The starting design was a helical minibinder of 85 residues, modelled against a bacterial PIN domain-containing protein.

Target sequence: MEFLVDSSVWVALFLDFDTQHEKAARAISHINGPIFTPYCVIVEVATVLAYKHSKAQADAFLGYLSENRDIALIENVIEEEIMFYRSITKNVSFTDSSLIFLAKKLDARLITFDLELARIAKSM

Starting binder sequence: GVDERLQAAVDAIDKEAFLALLREQAEEAKRRNDEDAFGRIAAKFMSDANKFYFKVAEESDSEEARRSAARLYVIAFKIVRSYQQ

Co-folded model of the target and the binder:
């Protein structure tokens, strides 16, 4: 089983004061397989960690990605992601739309705390 | 107690002592058959691994030391996952 973890789960995992920290740690602890990690997720998480905490915490996250053999770093597929976003009528962010698209394209389970996003990903 | 031993391992940058303490906690949770404990233990491992990483980052400019500390996040989840079975 392959997985794709959204940015908010990573952020919660790396911020021990986040109210969803334990929930994120629990979710990640059950994953035993490749985690597809697109560039858009890396940018968002590293940026948020640096803003909410410090550069050192962003470095820790990036180090984790580099040292974890279960992480599969992947590129965004920009033209396809744009076409997909424009084709849907639901009011979602471009980043969320890209994750839905990539999860479907890669046949990966999207791990998110957003139940609606997860449902949309499964329906498509 | 366990928290004092953990802090001592962090202060000494003693990765082996740190991992031994994490294993002790996961093993105890398994012995108690506490199905909800593993989420709390995983969260604690992340928090403790953060402390370890920050200690290394404060004390060293070495990329190798930072990589070794970053592997601790990975190992911590492998430990927790191995006891959840």
């Amino acid at each position: 089983m392959e997985f794709l973890v959204d940015s908010s789960v990573w952020v919660a995992l790396f911020l021990d004061f986040d109210t969803q920290h334990e929930k994120a740690a629990r979710a990640i602890s059950h994953i035993n397989g490749p985690i597809f990690t697109p560039y858009c997720v890396i940018v968002e998480v590293a940026t948020v960690l640096a803003y909410k905490h410090s550069k050192a915490q962003a470095d820790a996250f990036l180090g984790y990605l580099s040292e974890n053999r279960d992480i599969a770093l992947i590129e965004n597929v920009i033209e396809e992601e744009i076409m997909f976003y424009r084709s849907i009528t639901k009011n979602v962010s471009f980043t969320d739309s890209s994750l839905i698209f990539l999860a479907k394209k890669l046949d990966a389970r999207l791990i998110t705390f957003d139940l609606e996003l997860a449902r949309i990903a499964k329906s498509m | 107690g366990v928290d004092e031993r953990l802090q001592a391992a962090v202060d000494a940058i003693d990765k082996e002592a740190f991992l031994a303490l994490l294993r002790e906690q996961a093993e105890e949770a398994k012995r108690r058959n506490d199905e909800d404990a593993f989420g709390r233990i995983a969260a604690k491992f992340m928090s403790d691994a953060n402390k370890f990483y920050f200690k290394v980052a404060e004390e060293s400019d070495s990329e190798e030391a930072r990589r070794s500390a970053a592997r601790l996040y990975v190992i911590a989840f492998k430990i927790v996952r191995s006891y959840q079975q």

The binder lay against a mostly helical surface through its third and fourth helices. On helix 3, Met46 met the target's Leu13, Phe14 and His21, while Ser47 and Asn50 hydrogen-bonded to the target's Asp16 and Gln57. On helix 4, Tyr73, Val74 and Phe77 covered largely nonpolar ground, and Arg71 formed a salt bridge with the target's Glu67.

All structures and outcomes here were computed, and none was tested by experiment. Each variant was built from the best design so far and compared with it. Substitutions always refer to binder residues.

## Variant 1: Asn50Asp/Tyr73Leu/Phe77Tyr

Asn50 hydrogen-bonded to the target's Gln57. Tyr73 lay against the target's Phe14, Ala60 and Tyr64, and Phe77 against its Leu13, Ala25, Ile28 and Ser29. The variant's predicted affinity decreased sharply, and it could not be placed reliably on the target. A new charge, a lost ring or an added hydroxyl might each have been responsible.

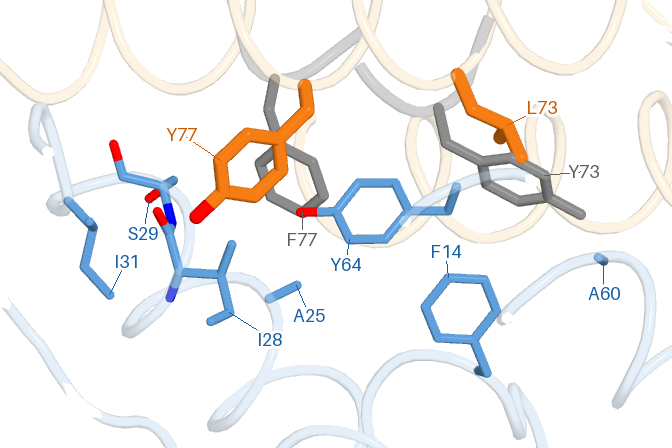
Phe77Tyr and Tyr73Leu laid onto the earlier pose, with old side chains gray, new ones orange and target residues, including Phe14, Ile28 and Tyr64, blue. Only one of the repeated predictions is pictured each time, with dashes for its possible hydrogen bonds; the text follows the consensus of the predictions, so the two can differ.

## Variant 2: Ala42Pro

Ala42, in helix 3, rested against the target's Ala25. Swapping in proline left a much weaker predicted binder, with no dependable binding mode. Proline lacks the amide hydrogen a helix needs, so it probably distorted the backbone at the interface.

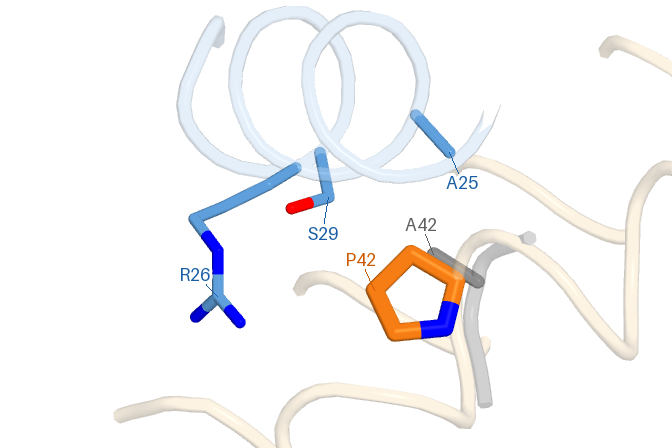
Ala42Pro laid onto the earlier pose, beside target Ala25, Arg26 and Ser29.

## Variant 3: Arg40Asn

Arg40, also in helix 3, lay along the target's Glu22. The modelled grip loosened greatly, and the variant's position became uncertain. Short, neutral asparagine presumably offered neither the reach nor the positive charge that suited this acidic neighbor.

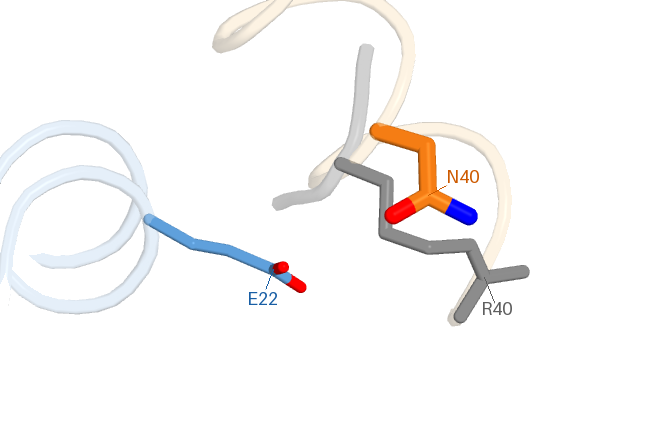
Arg40Asn laid onto the earlier pose, near target Glu22.

## Variant 4: Asn50Ile

This substitution changed only Asn50, the partner of the target's Gln57. Binding was predicted to be severely compromised, and no credible complex emerged. Isoleucine's side chain cannot hydrogen-bond, which suggested that the polar pairing mattered.

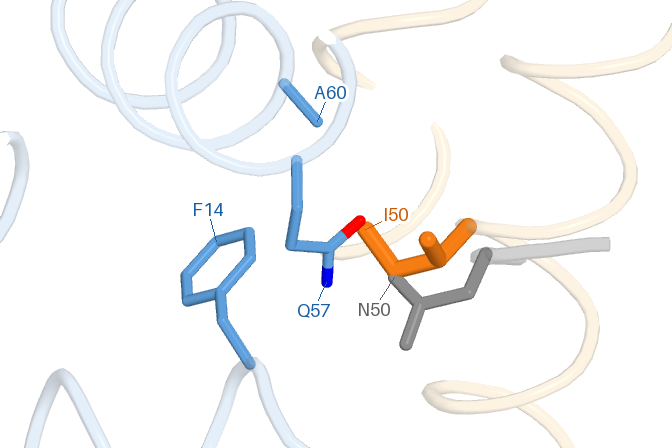
Asn50Ile laid onto the earlier pose, with target Phe14, Gln57 and Ala60.

## Variant 5: Gly1Ser

Gly1, in the loop at the binder's amino terminus, had no lasting contact with the target. The variant gained predicted affinity and became the best design so far. Ser1 made no lasting contact either, so the interface offered no explanation.

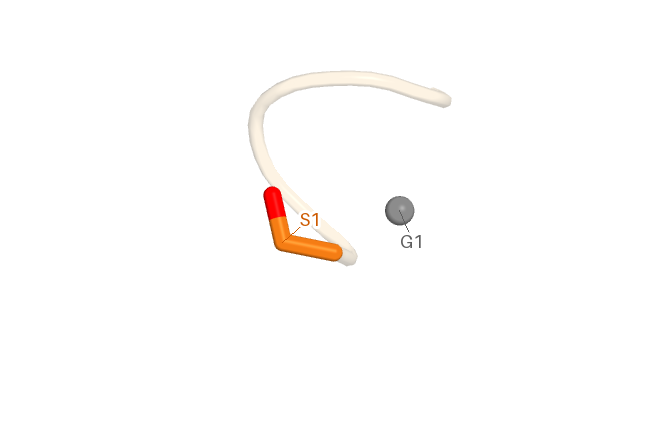
Gly1Ser, with no target residue near enough to be drawn.

## Variant 6: Ala43Ser

Ala43 sat against the target's Glu22, and its backbone hydrogen-bonded to the target's His21. Predicted affinity fell steeply, leaving no trustworthy placement. Serine is only slightly larger, but it is polar and less favorable in a helix, and either property may have upset this close approach.

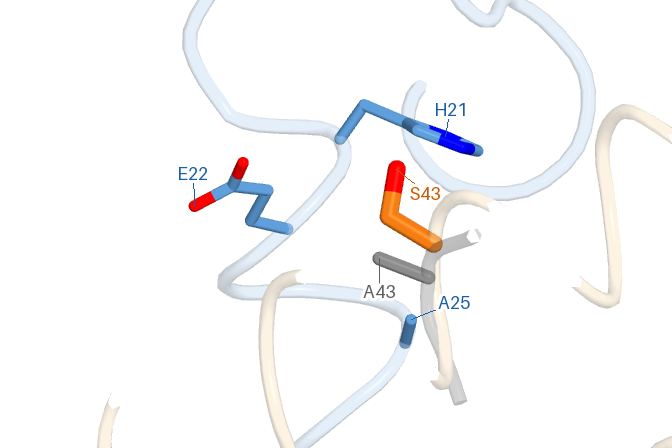
Ala43Ser beside target His21, Glu22 and Ala25.

## Variant 7: Arg81Glu

In the best design so far, Arg81 of helix 4 leaned on Asn32 in a target loop. Glutamate made the design a far weaker binder in the prediction, without a reliable pose. A shorter, negatively charged side chain may have been a poor match for the loop's backbone carbonyls.

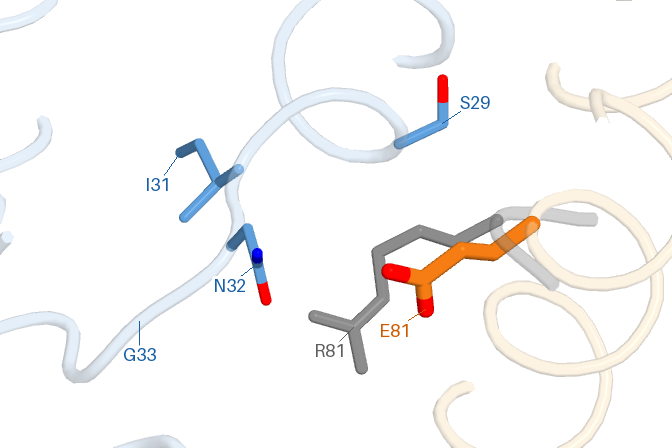
Arg81Glu near target Ser29, Ile31, Asn32 and Gly33.

## Variant 8: Gly39Thr/Ala70Asp/Phe77Leu

Gly39 grazed the target's Glu22, Ala25 and Arg26, and Ala70 faced its Gly63. Phe77 covered the target's Leu13, Ala25, Ile28 and Ser29. The computed grip loosened drastically, and the binder found no convincing position. Threonine and aspartate may have crowded places where the helices ran close together, but no single substitution could be blamed.

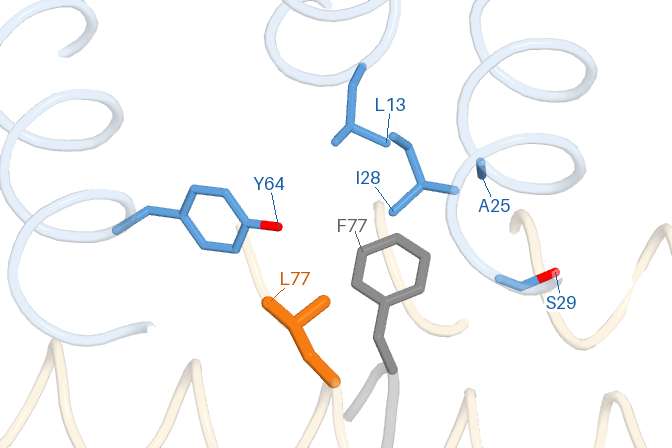
Phe77Leu laid onto the earlier pose, among target Leu13, Ala25, Ile28, Ser29 and Tyr64.

## Variant 9: Gln84Tyr

Gln84, near the end of helix 4, now only brushed the target's Ser29 and His30. With tyrosine there, predicted binding improved, and the substitution was carried forward. Tyr84 lay against the target's His30 and hydrogen-bonded to it, although Ser47 no longer nestled against the target's Asp16. The ring and hydroxyl plausibly gave this edge of the interface a firmer hold.

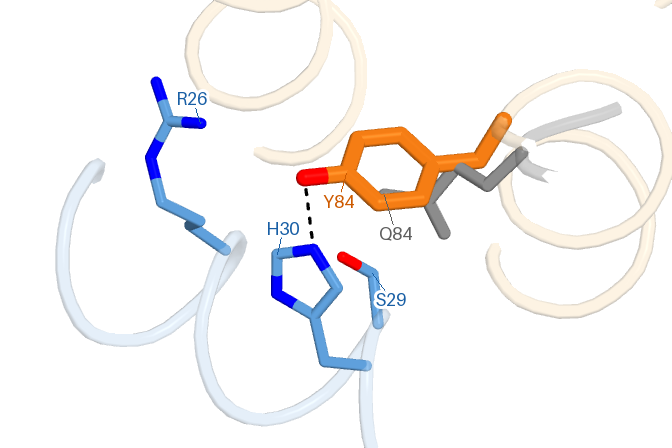
Gln84Tyr with target Arg26, Ser29 and His30.

## Variant 10: Phe77Tyr

Phe77 still occupied the patch formed by the target's Leu13, Ala25, Ile28 and Ser29. The variant lost much of its predicted affinity and could not be docked with confidence. The only addition was a hydroxyl, which probably lacked room or a partner in these mostly nonpolar surroundings.

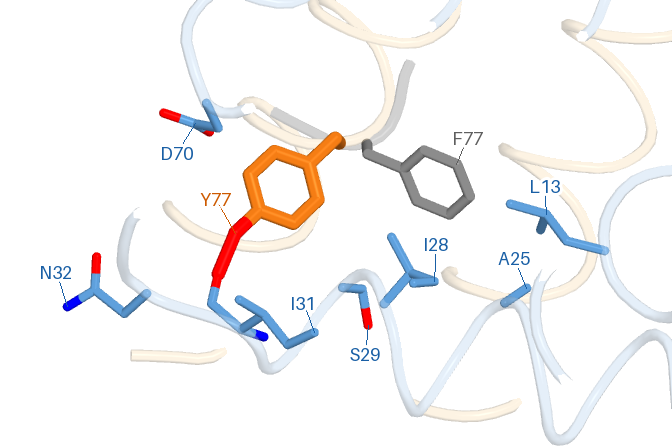
Phe77Tyr among target residues including Leu13, Ala25, Ile28 and Ser29.

## Variant 11: Ala43Ser/Phe77Leu/Tyr84Gln

Ala43 adjoined the target's His21 and Glu22, Phe77 covered the patch around its Ile28, and Tyr84 engaged its His30. Computed affinity decreased greatly, with no reliable complex. Ala43Ser had done similar damage alone, so the result said little about the other two substitutions.

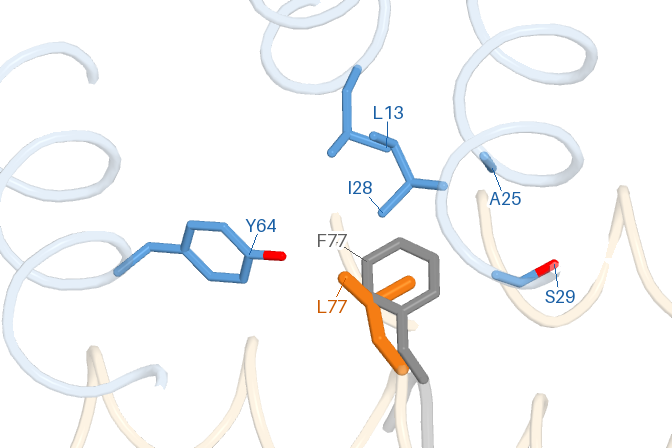
Phe77Leu with target Leu13, Ala25, Ile28, Ser29 and Tyr64.

## Variant 12: Phe54Leu

Phe54, in helix 3, lay across the target's His53, Ala56 and Gln57. Swapping in leucine gave a stronger predicted binder, which became the best design so far. Leu54 touched only the target's Ala56. Elsewhere, Ser47 settled back against the target's Asp16, and Met46 lost contact with its His21. The smaller side chain may have let the helix seat more comfortably, though the contacts did not clearly explain the gain.

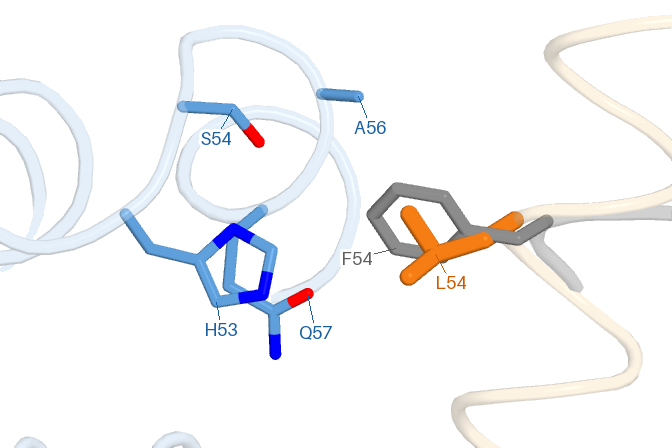
Phe54Leu beside target His53, Ser54, Ala56 and Gln57.

## Variant 13: Ala43Phe

Ala43 retained its backbone hydrogen bond to the target's His21 and its contact with the target's Glu22. The predicted grip became far looser, and the pose was no longer dependable. Since both serine and phenylalanine had fared badly, the site probably had little room for anything beyond a methyl group.

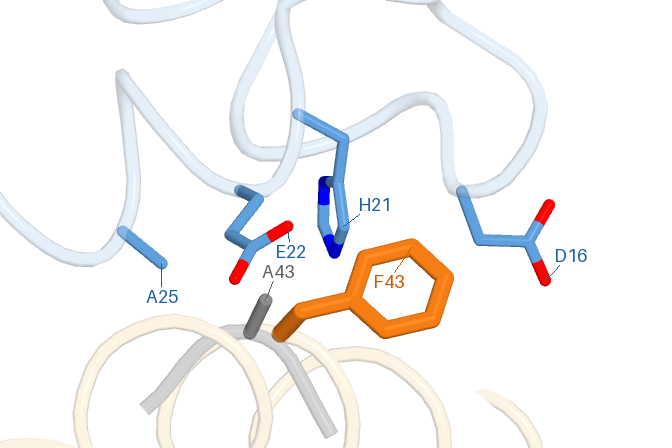
Ala43Phe near target Asp16, His21, Glu22 and Ala25.

## Variant 14: Phe38Ala

In the best design so far, Phe38 of helix 3 rested on the target's Arg26, Ser29 and His30. Predicted binding was compromised, though less severely than in the earlier losses. Ala38 made no persistent contact with the target. Tyr53 picked up a contact with the target's Asp59, but this apparently did not make up for the missing ring.

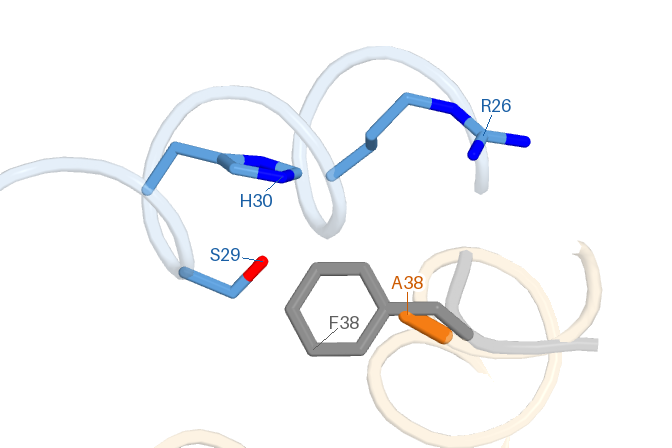
Phe38Ala opposite target Arg26, Ser29 and His30.

## Variant 15: Ala42Val

Ala42 still faced the target's Ala25. The valine variant lost a great deal of predicted affinity, even though Val42 kept that contact and also reached the target's Ser29. Its branched side chain may have wedged the helices apart or strained helix 3. Touching more of the target did not ensure a better fit.

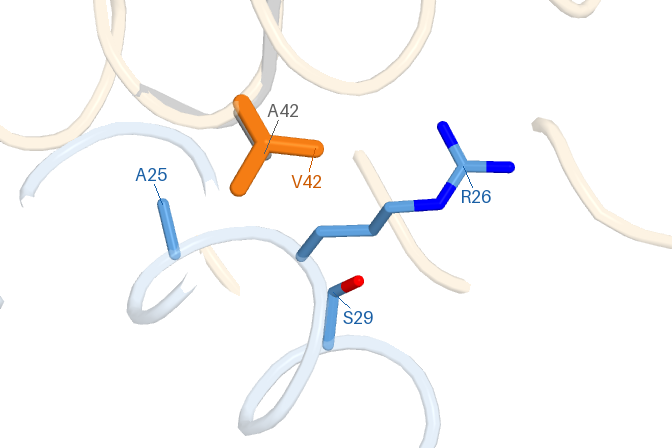
Ala42Val against target Ala25, Arg26 and Ser29.

## Variant 16: Phe77Leu/Arg81Tyr/Tyr84Gln

At this stage Phe77 touched the target's Leu13, Ile28 and Ser29. Arg81 lay against the target's Ser29 and hydrogen-bonded to the backbone of its Ile31, while Tyr84 no longer held any lasting contact. Predicted affinity increased, and all three substitutions were carried forward.

Leu77 kept the target's Ile28 and Ser29, and Tyr81 spread over its His30, Ile31 and Asn32. The restored Gln84 hydrogen-bonded to the target's His30 and to both the side chain and backbone of its Ser29, which Val80 now touched too. The end of helix 4 seemed to have repacked as a unit, so the credit belonged to the combination. Leu77 had appeared in two poor variants, but was evidently acceptable with these neighbors.

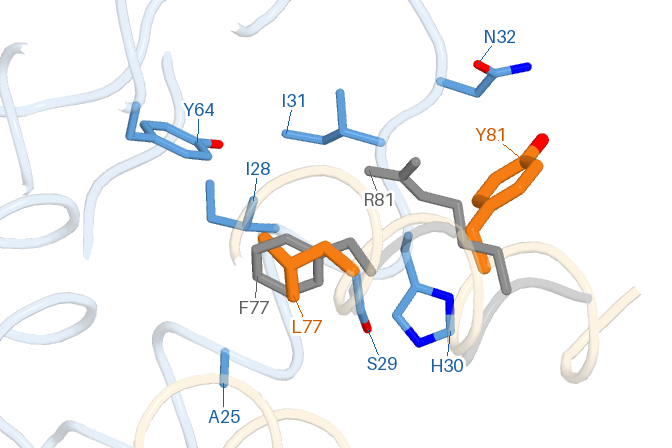
Phe77Leu and Arg81Tyr with target residues including Ile28, Ser29, His30, Ile31 and Asn32.

## Variant 17: Met46Gln/Val74Gln/Gln84Leu

Met46 contacted the target's Leu13 and Phe14, Val74 met its Tyr64 and Asn68, and Gln84 hydrogen-bonded to its Ser29 and His30. These swaps left a far weaker predicted binder with no credible placement. Two hydrophobic side chains had become polar and a hydrogen-bonding one nonpolar, and any of these changes could have contributed.

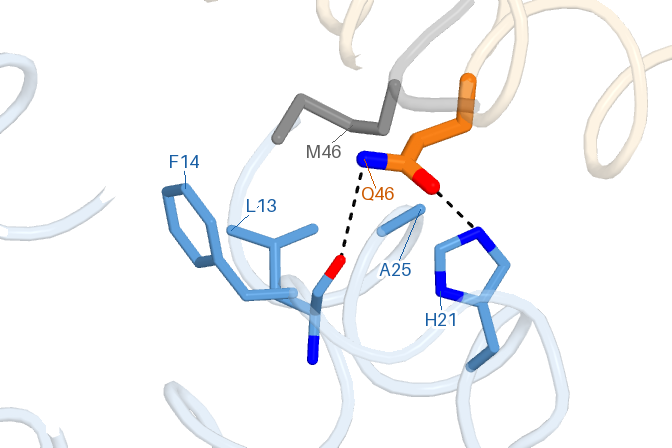
Met46Gln laid onto the earlier pose, near target Leu13, Phe14, His21 and Ala25.

## Variant 18: Tyr53Leu

Tyr53, in helix 3, covered the target's Ala60. The modelled grip loosened markedly, and the binder's position became uncertain. Leucine perhaps could not reproduce the ring's reach and flat face over this small target residue.

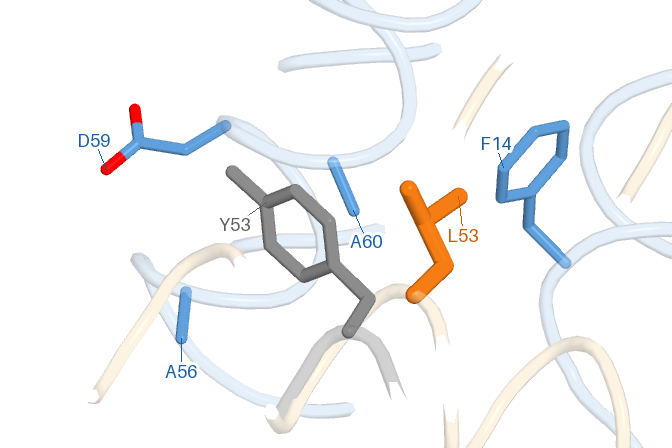
Tyr53Leu laid onto the earlier pose, with target Phe14, Ala56, Asp59 and Ala60.

## Variant 19: Ala42Gly

The methyl group of Ala42 remained against the target's Ala25. Without it, binding was predicted to be badly compromised, and no reliable complex formed. Glycine removed the contact and probably made the helix more flexible. Together with the proline and valine results, this pointed to a need for a small, helix-favoring side chain.

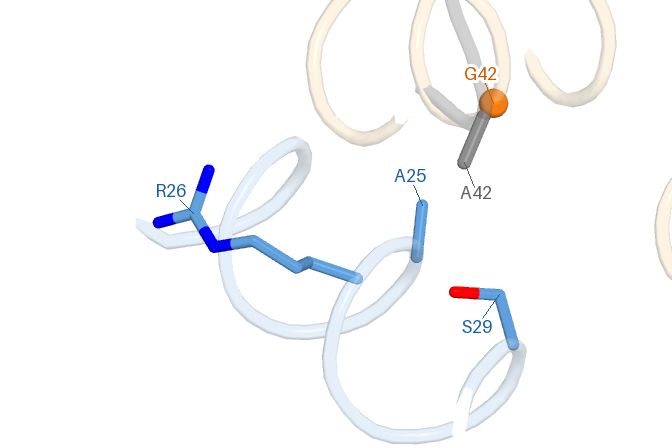
Ala42Gly laid onto the earlier pose, beside target Ala25, Arg26 and Ser29.

## The final design and the target's preferences

The best design overall was variant 16, which differed from the start by Gly1Ser/Phe54Leu/Phe77Leu/Arg81Tyr. Its interface was modelled with confidence, and its predicted binding was far better than that of the starting design.

Final binder sequence: SVDERLQAAVDAIDKEAFLALLREQAEEAKRRNDEDAFGRIAAKFMSDANKFYLKVAEESDSEEARRSAARLYVIALKIVYSYQQ

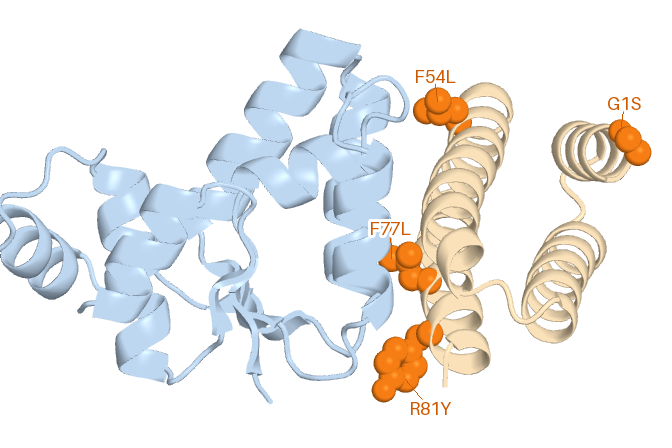
The final complex, with the target pale blue, the binder pale orange and side chains that differ from the start shown as orange spheres.

On helix 3, the predictions favored alanine at binder positions 42 and 43, close against the target's His21, Glu22 and Ala25. They also favored a long, positive Arg40 beside the target's Glu22, a hydrogen-bonding Asn50 for its Gln57 and an aromatic Tyr53 over its Ala60. Leucine was preferred to phenylalanine at position 54, and phenylalanine to alanine at position 38.

Met46, Tyr73 and Val74 covered the target's Leu13, Phe14 and Tyr64, and Ala70 faced its Gly63, although these were changed only in combinations. Arg67, Arg71 and Lys78 were never varied, but their salt bridges to the target's Glu67 and Asp70 suggested that positive charge suited that flank. Near the target's Ile28 to Asn32, the favored set was a nonpolar Leu77, an aromatic Tyr81 and a hydrogen-bonding Gln84.

The predictions argued against replacing either close-fitting alanine, shortening Arg40, or removing the ring at position 38 or 53. They also disfavored a nonpolar side chain at position 50, a tyrosine hydroxyl at position 77 and a negative charge at position 81.